The target is Cas2, a CRISPR-associated endoribonuclease known for its partnership with Cas1 in acquiring new spacers.

Target sequence: MFVIVTYDIVEARSLNRIRRILRKYLTWTQNSVFEGNITEGKLHKCISEIENIIDNSEDSIYVYEIKNPNSIKKKCYGIDKYSDEMFI

The site is mostly one helical face, presenting E40, G41, H44, K45, S48, E49, E51 and N52, flanked by K24 and Y25 from another helix and K67 from a loop. The binder is a nanobody, numbered sequentially rather than by an antibody scheme.

Starting nanobody: EVQLQASGGGLVQAGGSLRLSCAASRSIAGVNLAGWYRQAPGKQRELVASITGKGLAMYPDSVKGRFAISRDNAENTVYLQMNSLKPEDTAVYYCNTFYSIDDEFWGQGTQVTVSS

A model of the two together, with the target as the first chain:
């Protein structure tokens, strides 16, 4: 399935750790956005790692699960940072 | 080194309920992620429930609202309560645990058969 993960993490150490976790599973596309194809099992592993770091009282993470990626049209205006990551 | 025993399967009519148990040979207090998977004949194994070390339960849409995963650290057991069972839930059910992200253990399967 395709997922989009957005987050708002207050504490800087937590933010850095969550970004390192998300890079193991997904592609970093915007300042607070990761996305990509992932299995349900790998997504749950990712969430289990994040749970050990997140502060439920002040932090938030949204996971958008897209069953049919063709139902979503992605348009980029300005620089496409996703293309730059693909070359590395 | 960790042994998991899955049990509680059987034959049940559509609309019925079953409770699966996954008993561990080692304390589950250190388990970071436990899960239940199922595999029907000719299909790929699919996740149906997971629970984190802090008790966050997660489900795919196909079973959400019908299945509930839980864990009992005192009994070293992970449970799957299956309600409102449908014929398409017929499969062999497997449990697994991760004591770390790279340290995964699987149980033997238990058959669940849902008749119409």
């Amino acid at each position: 399935m395709f997922v989009i993960v957005t987050y708002d993490i207050v504490e800087a150490r937590s933010l850095n750790r969550i970004r390192r976790i998300l890079r193991k599973y997904l592609t970093w596309t915007q300042n607070s956005v990761f996305e990509g194809n992932i299995t349900e099992g790998k997504l749950h592993k990712c969430i289990s790692e994040i749970e050990n770091i997140i502060d439920n009282s002040e932090d938030s993470i949204y996971v958008y699960e897209i069953k049919n990626p063709n139902s979503i049209k992605k348009k980029c205006y300005g620089i496409d940072k996703y293309s730059d990551e693909m070359f590395i | 080194e960790v042994q998991l025993q899955a049990s509680g399967g059987g034959l049940v009519q559509a609309g019925g309920s079953l409770r699966l148990s996954c008993a561990a040979s080692r304390s589950i207090a250190g388990v970071n992620l436990a899960g239940w998977y199922r595999q029907a004949p000719g299909k790929q194994r699919e996740l149906v429930a997971s629970i984190t070390g802090k008790g966050l339960a997660m489900y795919p849409d196909s079973v959400k609202g019908r299945f509930a995963i839980s864990r009992d650290n005192a009994e070293n057991t992970v449970y799957l309560q299956m309600n409102s069972l449908k014929p398409e839930d017929t499969a062999v059910y497997y449990c697994n645990t991760f004591y770390s992200i790279d340290d995964e253990f699987w149980g033997q399967g238990t058959q669940v058969t849902v008749s119409s």

Structures and effects on binding are all computed, not measured, and reflect how a structure prediction model judges the interface. Each variant is compared with the template, the best design so far. Changes are always in the binder.

We begin in CDR3 with F98Y and I101V. F98 rests on the target's K45, while I101 lies against K45 and E49 and hydrogen-bonds to K45 through its backbone. The prediction is essentially level, so the template stands. Y98 adds hydrogen bonds to the target's Y25 and E49, and the binder's N32 and E104 engage N52 and K45, but V101 loses hold. Gains and losses may simply cancel.

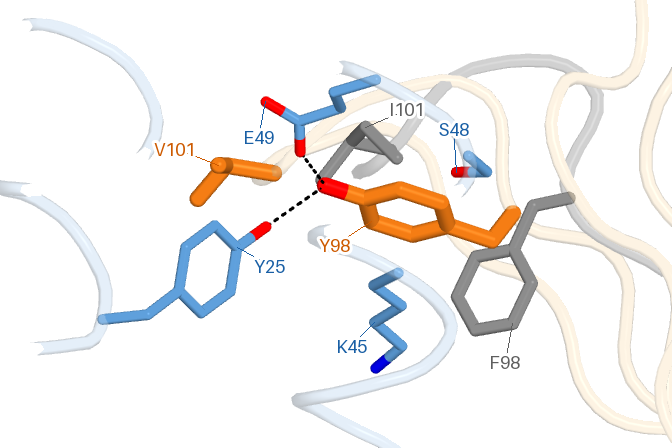
F98Y and I101V near target Y25, K45, S48 and E49, with old side chains gray, new ones orange and target residues blue. Here and below, any dashes link polar atoms that lie close in one sampled model; the description keeps to bonds found in a majority of the models.

Next come L33F in CDR1 and L56S and A57F in CDR2. L33 sits against the target's H44, K45 and S48, L56 grazes I47 and E51, and A57 has no consistent contact. The modelled interface improves greatly, and this becomes the template. The pose shifts: F33 covers H44 and K45, S56 hydrogen-bonds to H44 and E51, F57 brushes H44, and the binder's N32 settles against S48 and N52. A small hydroxyl plausibly suits those polar partners better than leucine, though the credit cannot be divided.

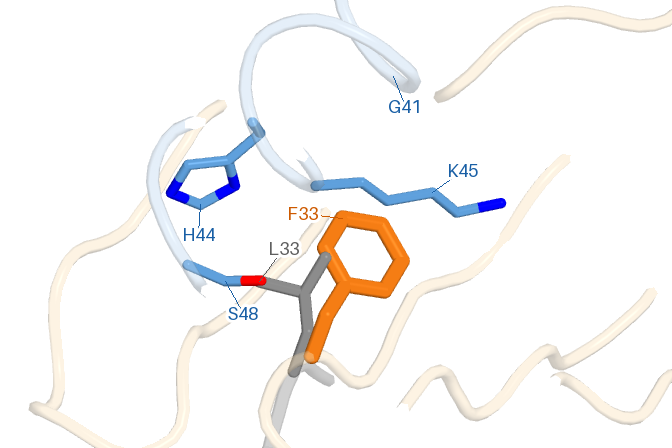
L33F beside target G41, H44, K45 and S48.

N32L and S56N alter those new contacts: N32 touches the target's S48 and hydrogen-bonds to N52, and S56 bridges H44 and E51. This variant comes out far behind in the prediction. L32 lies along S48, E49 and N52 without a hydrogen bond, and N56 holds E51 but releases H44. Either loss could be responsible.

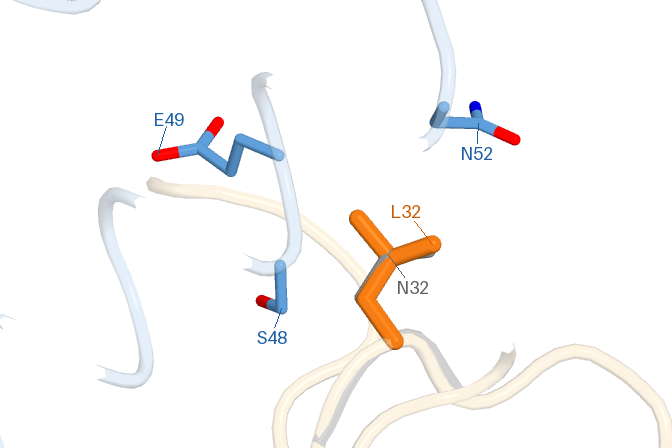
N32L beside target S48, E49 and N52.

N32S and F33H change the CDR1 pair that meets the target's S48 and N52, and H44 and K45, respectively. The modelled interface deteriorates. S32 still bonds to N52 and H33 keeps the same neighbours, but the binder's S56 loses its bond to H44. A smaller, more polar ring may be a poorer cover for H44 and the aliphatic stem of K45.

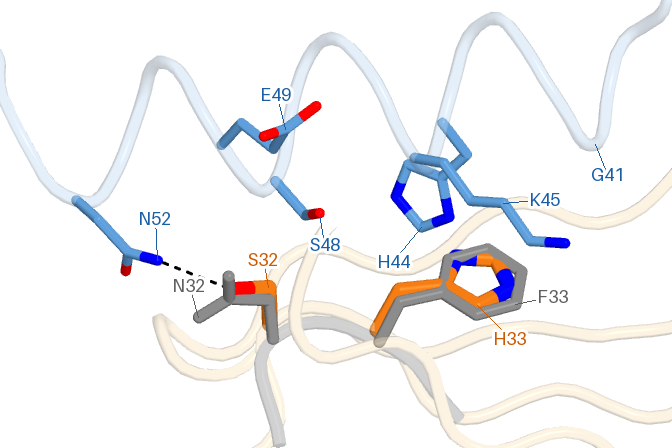
F33H and N32S with target H44, K45, S48 and N52.

Y99F and S100L replace CDR3 residues that only skim the target's E49. The variant falls far behind in the prediction, and the model cannot place it reliably. Such light contacts do not explain this; losing the hydroxyls or adding bulk might disturb the loop.

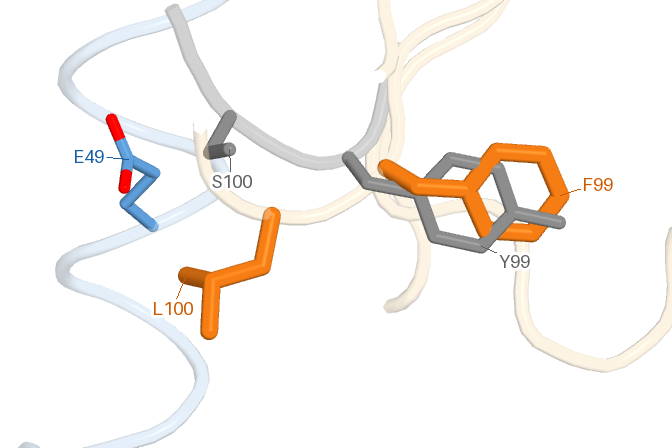
S100L and Y99F near target E49, with the variant laid onto the template's pose.

In CDR2, G53K changes a residue with no regular contact, and M58H one that leans on the target's E40 and H44. The pair comes out ahead in the prediction and is carried forward. H58 keeps that packing and adds a hydrogen bond to E40, while K53 just reaches N52. Giving the carboxylate a donor is the likelier reason, though neither change is tested alone.

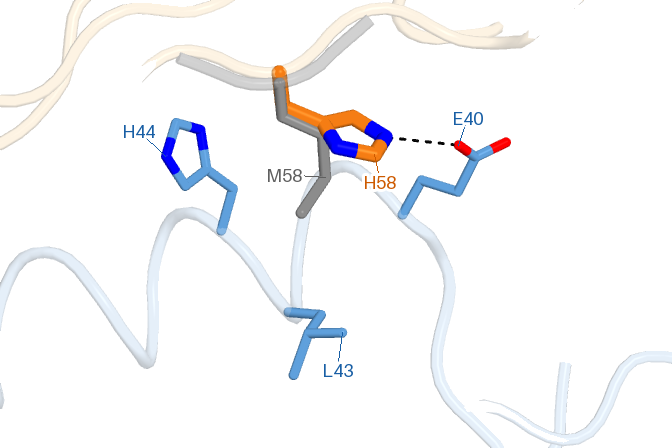
M58H beside target E40, L43 and H44.

F33L, S56L and F98L put leucine at the ring covering the target's H44 and K45, the serine bonded to H44 and E51, and the ring lying on K45 and E49. The modelled interface deteriorates sharply, leaving no dependable pose. Aromatic surface and a hydrogen-bonding hydroxyl disappear together, which probably removes too much support along the helix.

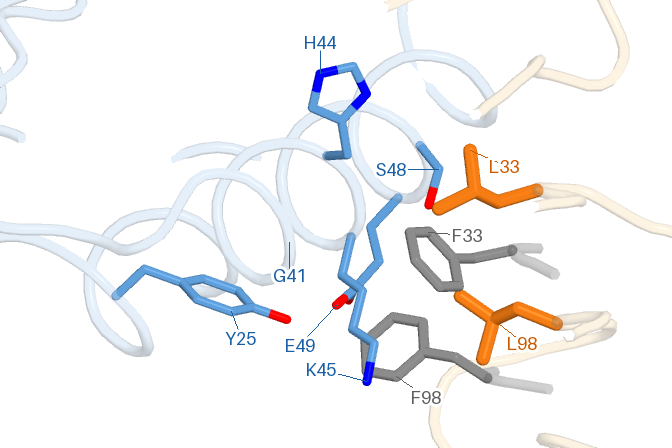
F33L and F98L with target Y25, H44, K45, S48 and E49.

Then we have H58Y and F98V. H58 is bonded to the target's E40 and touches H44; F98 lies over K45 and E49. In the prediction this comes out well behind, with no trustworthy placement. Tyrosine may be too long to reproduce the histidine's geometry, and valine too short to replace the ring.

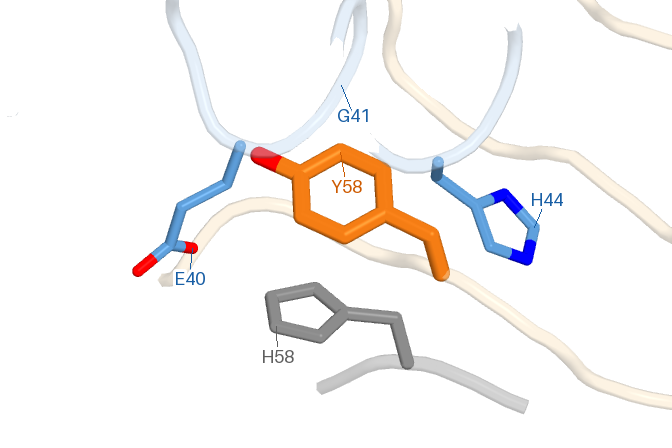
H58Y beside target E40, G41 and H44.

The following variant combines F33M, F57Y and N96V. F33 covers the target's H44 and K45, F57 brushes H44, and N96 in CDR3 hydrogen-bonds to K45. It comes out behind in the prediction. M33 and Y57 keep their predecessors' contacts, but V96 drops away, and the binder's framework Y37 also loses its bond to K45. Depriving the lysine's amino group of acceptors is a plausible cost.

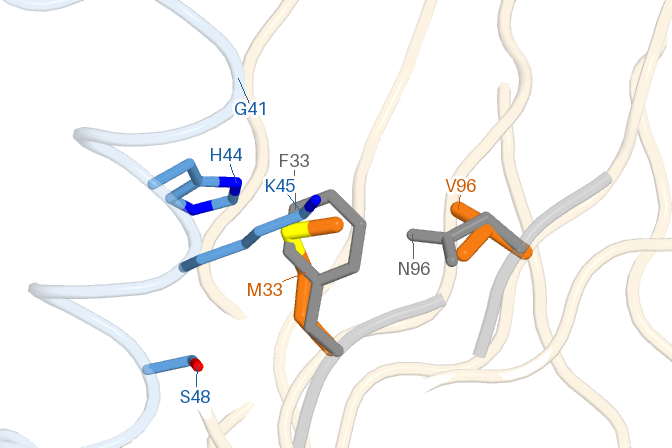
F33M and N96V with target G41, H44, K45 and S48.

V31A and Y59D are peripheral: V31 in CDR1 makes no lasting contact, and Y59 in CDR2 only grazes the target's E40. The modelled interface improves, and both enter the template. A31 and D59 touch no more than before, but the binder's S56 gains a backbone hydrogen bond to H44. Direct contacts do not explain the gain; CDR2 may be settling differently.

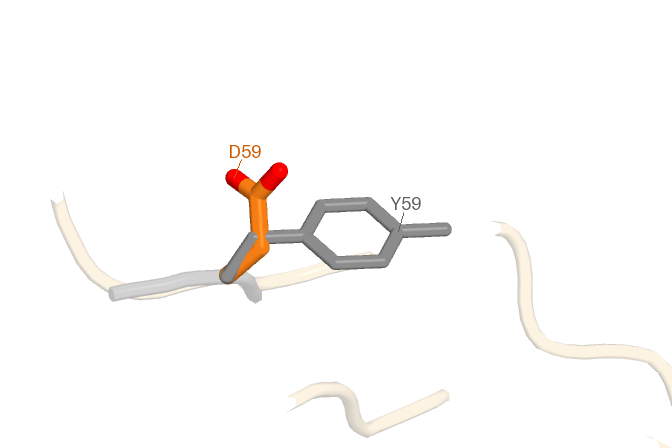
Y59D, with no target residue close enough to be drawn.

N32L returns, now with F57V. N32 meets the target's S48 and N52, and F57 is at the edge of H44. The prediction is about even, and the template is kept. L32 spreads over S48, E49 and N52, V57 still grazes H44, and the binder's S56 loses its backbone bond. Packing seems able to replace the asparagine's hydrogen bond, which casts suspicion on S56N in the earlier pairing, albeit on a different template.

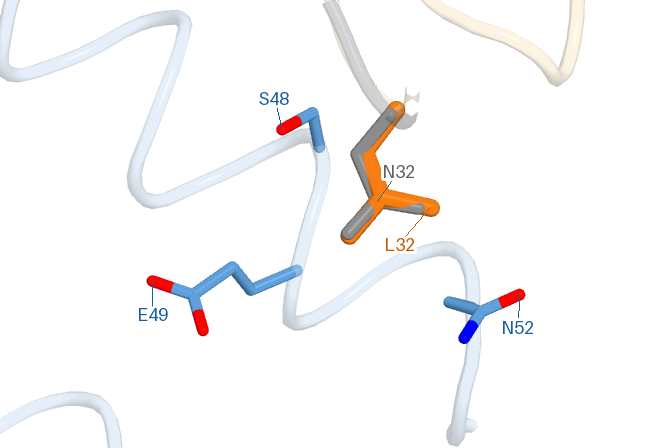
N32L with target S48, E49 and N52.

S50T and I51T sit in CDR2, where S50 hydrogen-bonds to the target's H44 and I51 lightly touches it. The modelled interface deteriorates badly. Both threonines keep those contacts, yet elsewhere the binder's Y37 loses its bond to K45, L47 leaves G41, and S56 loses a bond to H44. An extra methyl at 50, or poorer internal packing at 51, may unseat the neighbours.

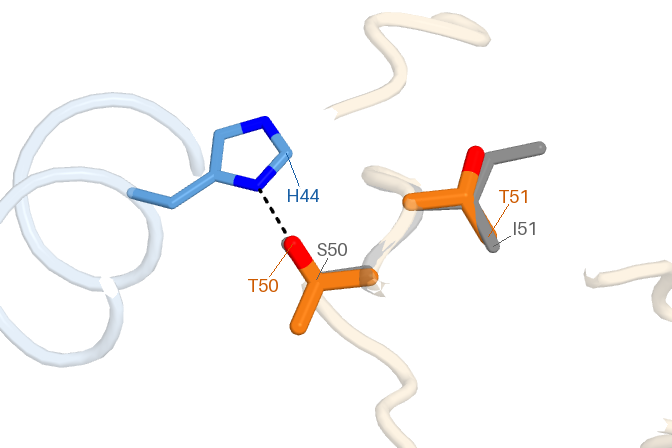
S50T and I51T beside target H44.

With T52F comes S100N. T52 nestles among the target's H44, S48 and E51, hydrogen-bonding to E51, while S100 skims E49. The variant lands far behind in the prediction, and no reliable complex emerges. A phenyl ring probably overfills the threonine's niche and cannot bond to the glutamate, although S100N may contribute.

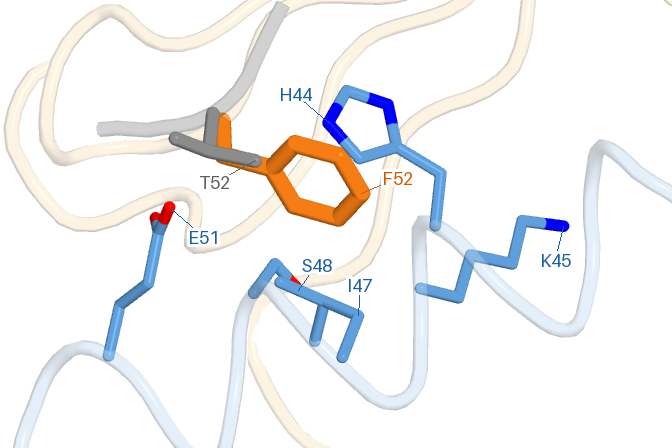
T52F among target H44, I47, S48 and E51, with the variant laid onto the template's pose.

N32L is next paired with I101V. N32 holds the target's S48 and N52, and I101 now rests on K24 and Y25. The modelled interface is much the same in quality, so neither is adopted. L32 again spans S48, E49 and N52, and V101 keeps the isoleucine's partners, though the binder's T52 loses its packing against E51. Both changed positions appear to have some latitude.

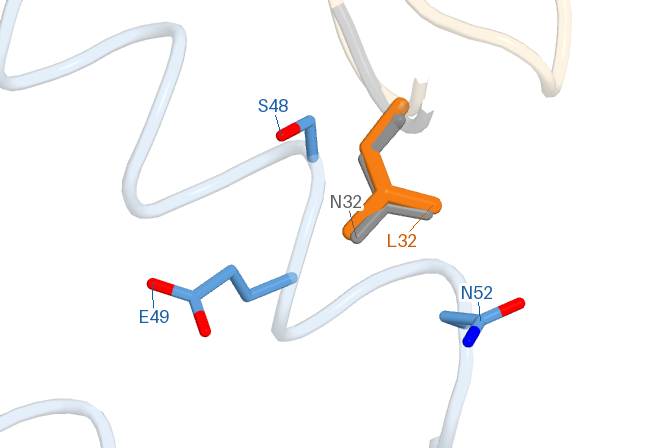
N32L against target S48, E49 and N52.

F98D and Y99R bring charges to CDR3, where F98 lies on the target's K45 and E49 and Y99 grazes E49. This comes out a long way behind in the prediction. D98 hardly reaches K45, R99 finds no stable partner, and the binder's Y37 loses K45, though its E104 gains a salt bridge to K42. The charges look complementary but do not pair up, and aspartate may be repelled by E49.

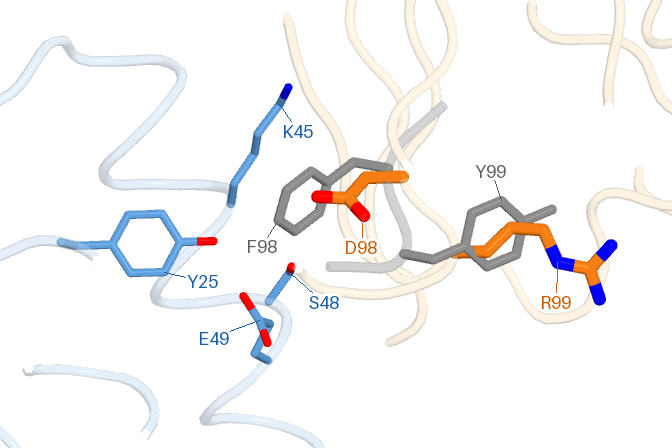
F98D and Y99R near target Y25, K45, S48 and E49.

Another variant joins N32L, F33L and S56Y. N32 contacts the target's S48 and N52, F33 covers H44 and K45, and S56 bonds to H44 and E51. The modelled interface deteriorates severely. Both leucines pack against the helix, but Y56 only brushes E51. The binder's S50 and T52 lose H44 and Y37 loses K45, despite new bonds from H58 and K54. With N32L tolerated elsewhere, the changes at 33 and 56 are the likelier causes.

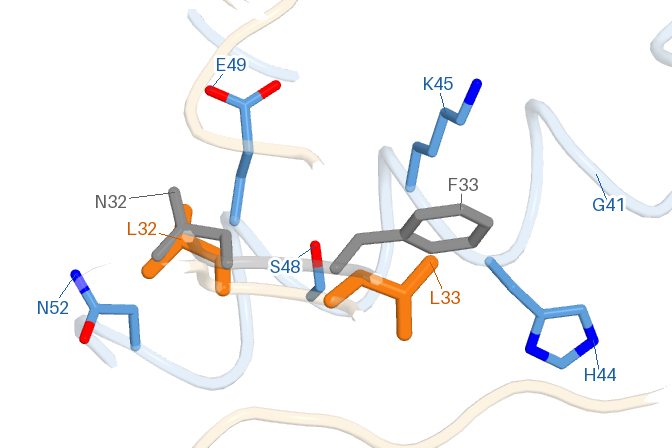
F33L and N32L with target H44, K45, S48, E49 and N52.

F33L is then tried with K54R, changing the ring over the target's H44 and K45 and a CDR2 lysine resting on E51. The pair comes out behind in the prediction. L33 additionally touches S48 and R54 bonds to the E51 backbone, but the binder's Y37 and N96 lose their bonds to K45, and S56 loses one to H44. Phenylalanine may help hold those target side chains where their polar partners can reach them.

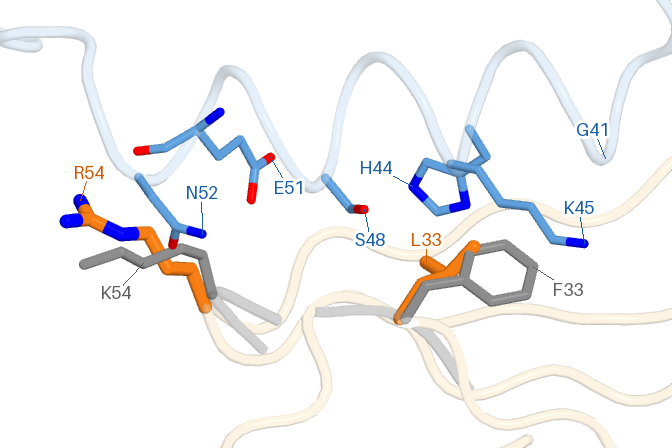
F33L and K54R with target H44, K45, S48 and E51.

N32D, F33I and I51W affect the contacts with the target's S48 and N52, the cover over H44 and K45, and a slight touch on H44, respectively. The prediction puts this far behind, without a credible pose. Aspartate near E49, a lost ring at 33 and a bulky tryptophan at the base of CDR2 could each be responsible.

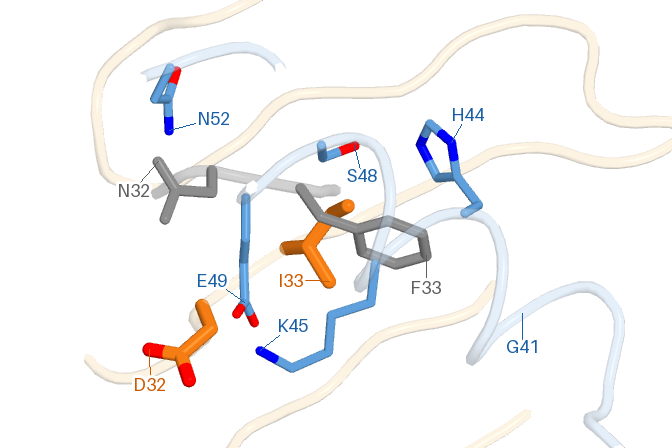
F33I and N32D with target H44, K45, S48, E49 and N52.

K54Y, F57H and H58Y rework CDR2, where K54 rests on the target's E51, F57 brushes H44, and H58 bonds to E40 while touching H44. The modelled interface deteriorates markedly. Y54 and H57 keep the same neighbours, and Y58 lies across E40, G41 and H44 without the hydrogen bond. Losing that bond, along with the positive charge beside E51, probably outweighs the added packing.

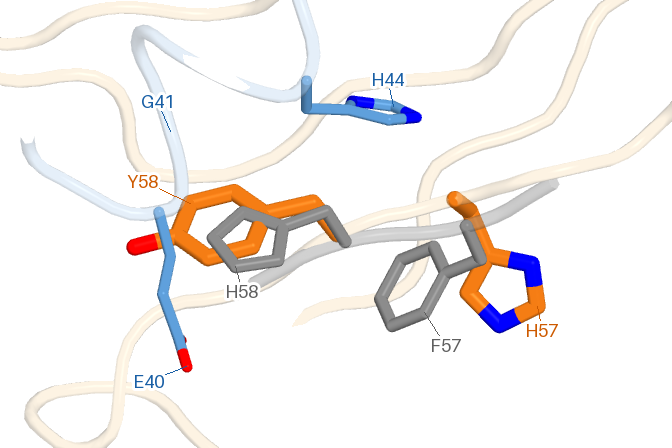
H58Y and F57H near target E40, G41 and H44, with the old binder laid onto the new pose.

The best design overall carries V31A, L33F, G53K, L56S, A57F, M58H and Y59D. It comes out far ahead of the start in the prediction, with a confidently modelled interface.

Final nanobody: EVQLQASGGGLVQAGGSLRLSCAASRSIAGANFAGWYRQAPGKQRELVASITKKGSFHDPDSVKGRFAISRDNAENTVYLQMNSLKPEDTAVYYCNTFYSIDDEFWGQGTQVTVSS

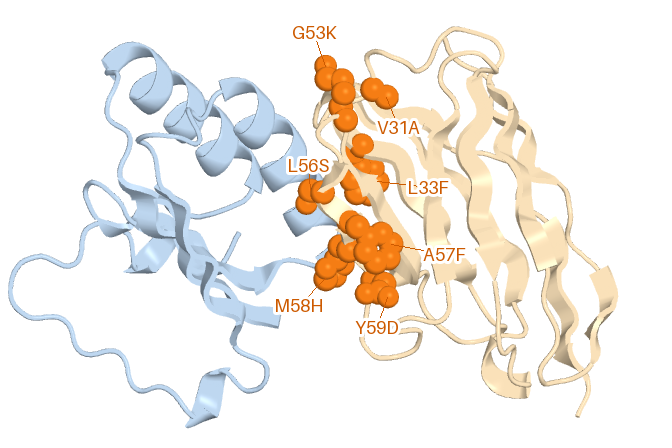
The final complex, target pale blue and binder pale orange, with side chains that differ from the start as orange spheres.

The predictions favor a binder built around the target's H44 and K45. They favor phenylalanine at binder position 33 to cover both, and an aromatic ring at 98 over K45 and E49. Around that packing, they favor compact hydrogen-bonding side chains: S50 and S56 for H44, T52 and S56 for E51, and H58 for E40. The tip of the target's K45 is met by the binder's Y37, N96 and E104, while the binder's L47 rests on E40 and G41 and its D61 pairs with K67. There is more freedom at the edges, where leucine at 32 and valine at 57 or 101 are tolerated.

The predictions disfavor variants that give up the ring at 33 or 98, enlarge 52 or 56, put tyrosine at 58, or strip K45 of its polar partners. Variants altering 50 and 51, or 99 and 100, also fare poorly, even though few direct contacts are at stake. Since every change is tested in company, these preferences are inferences, firmest where a pattern recurs, as at 33 and 56.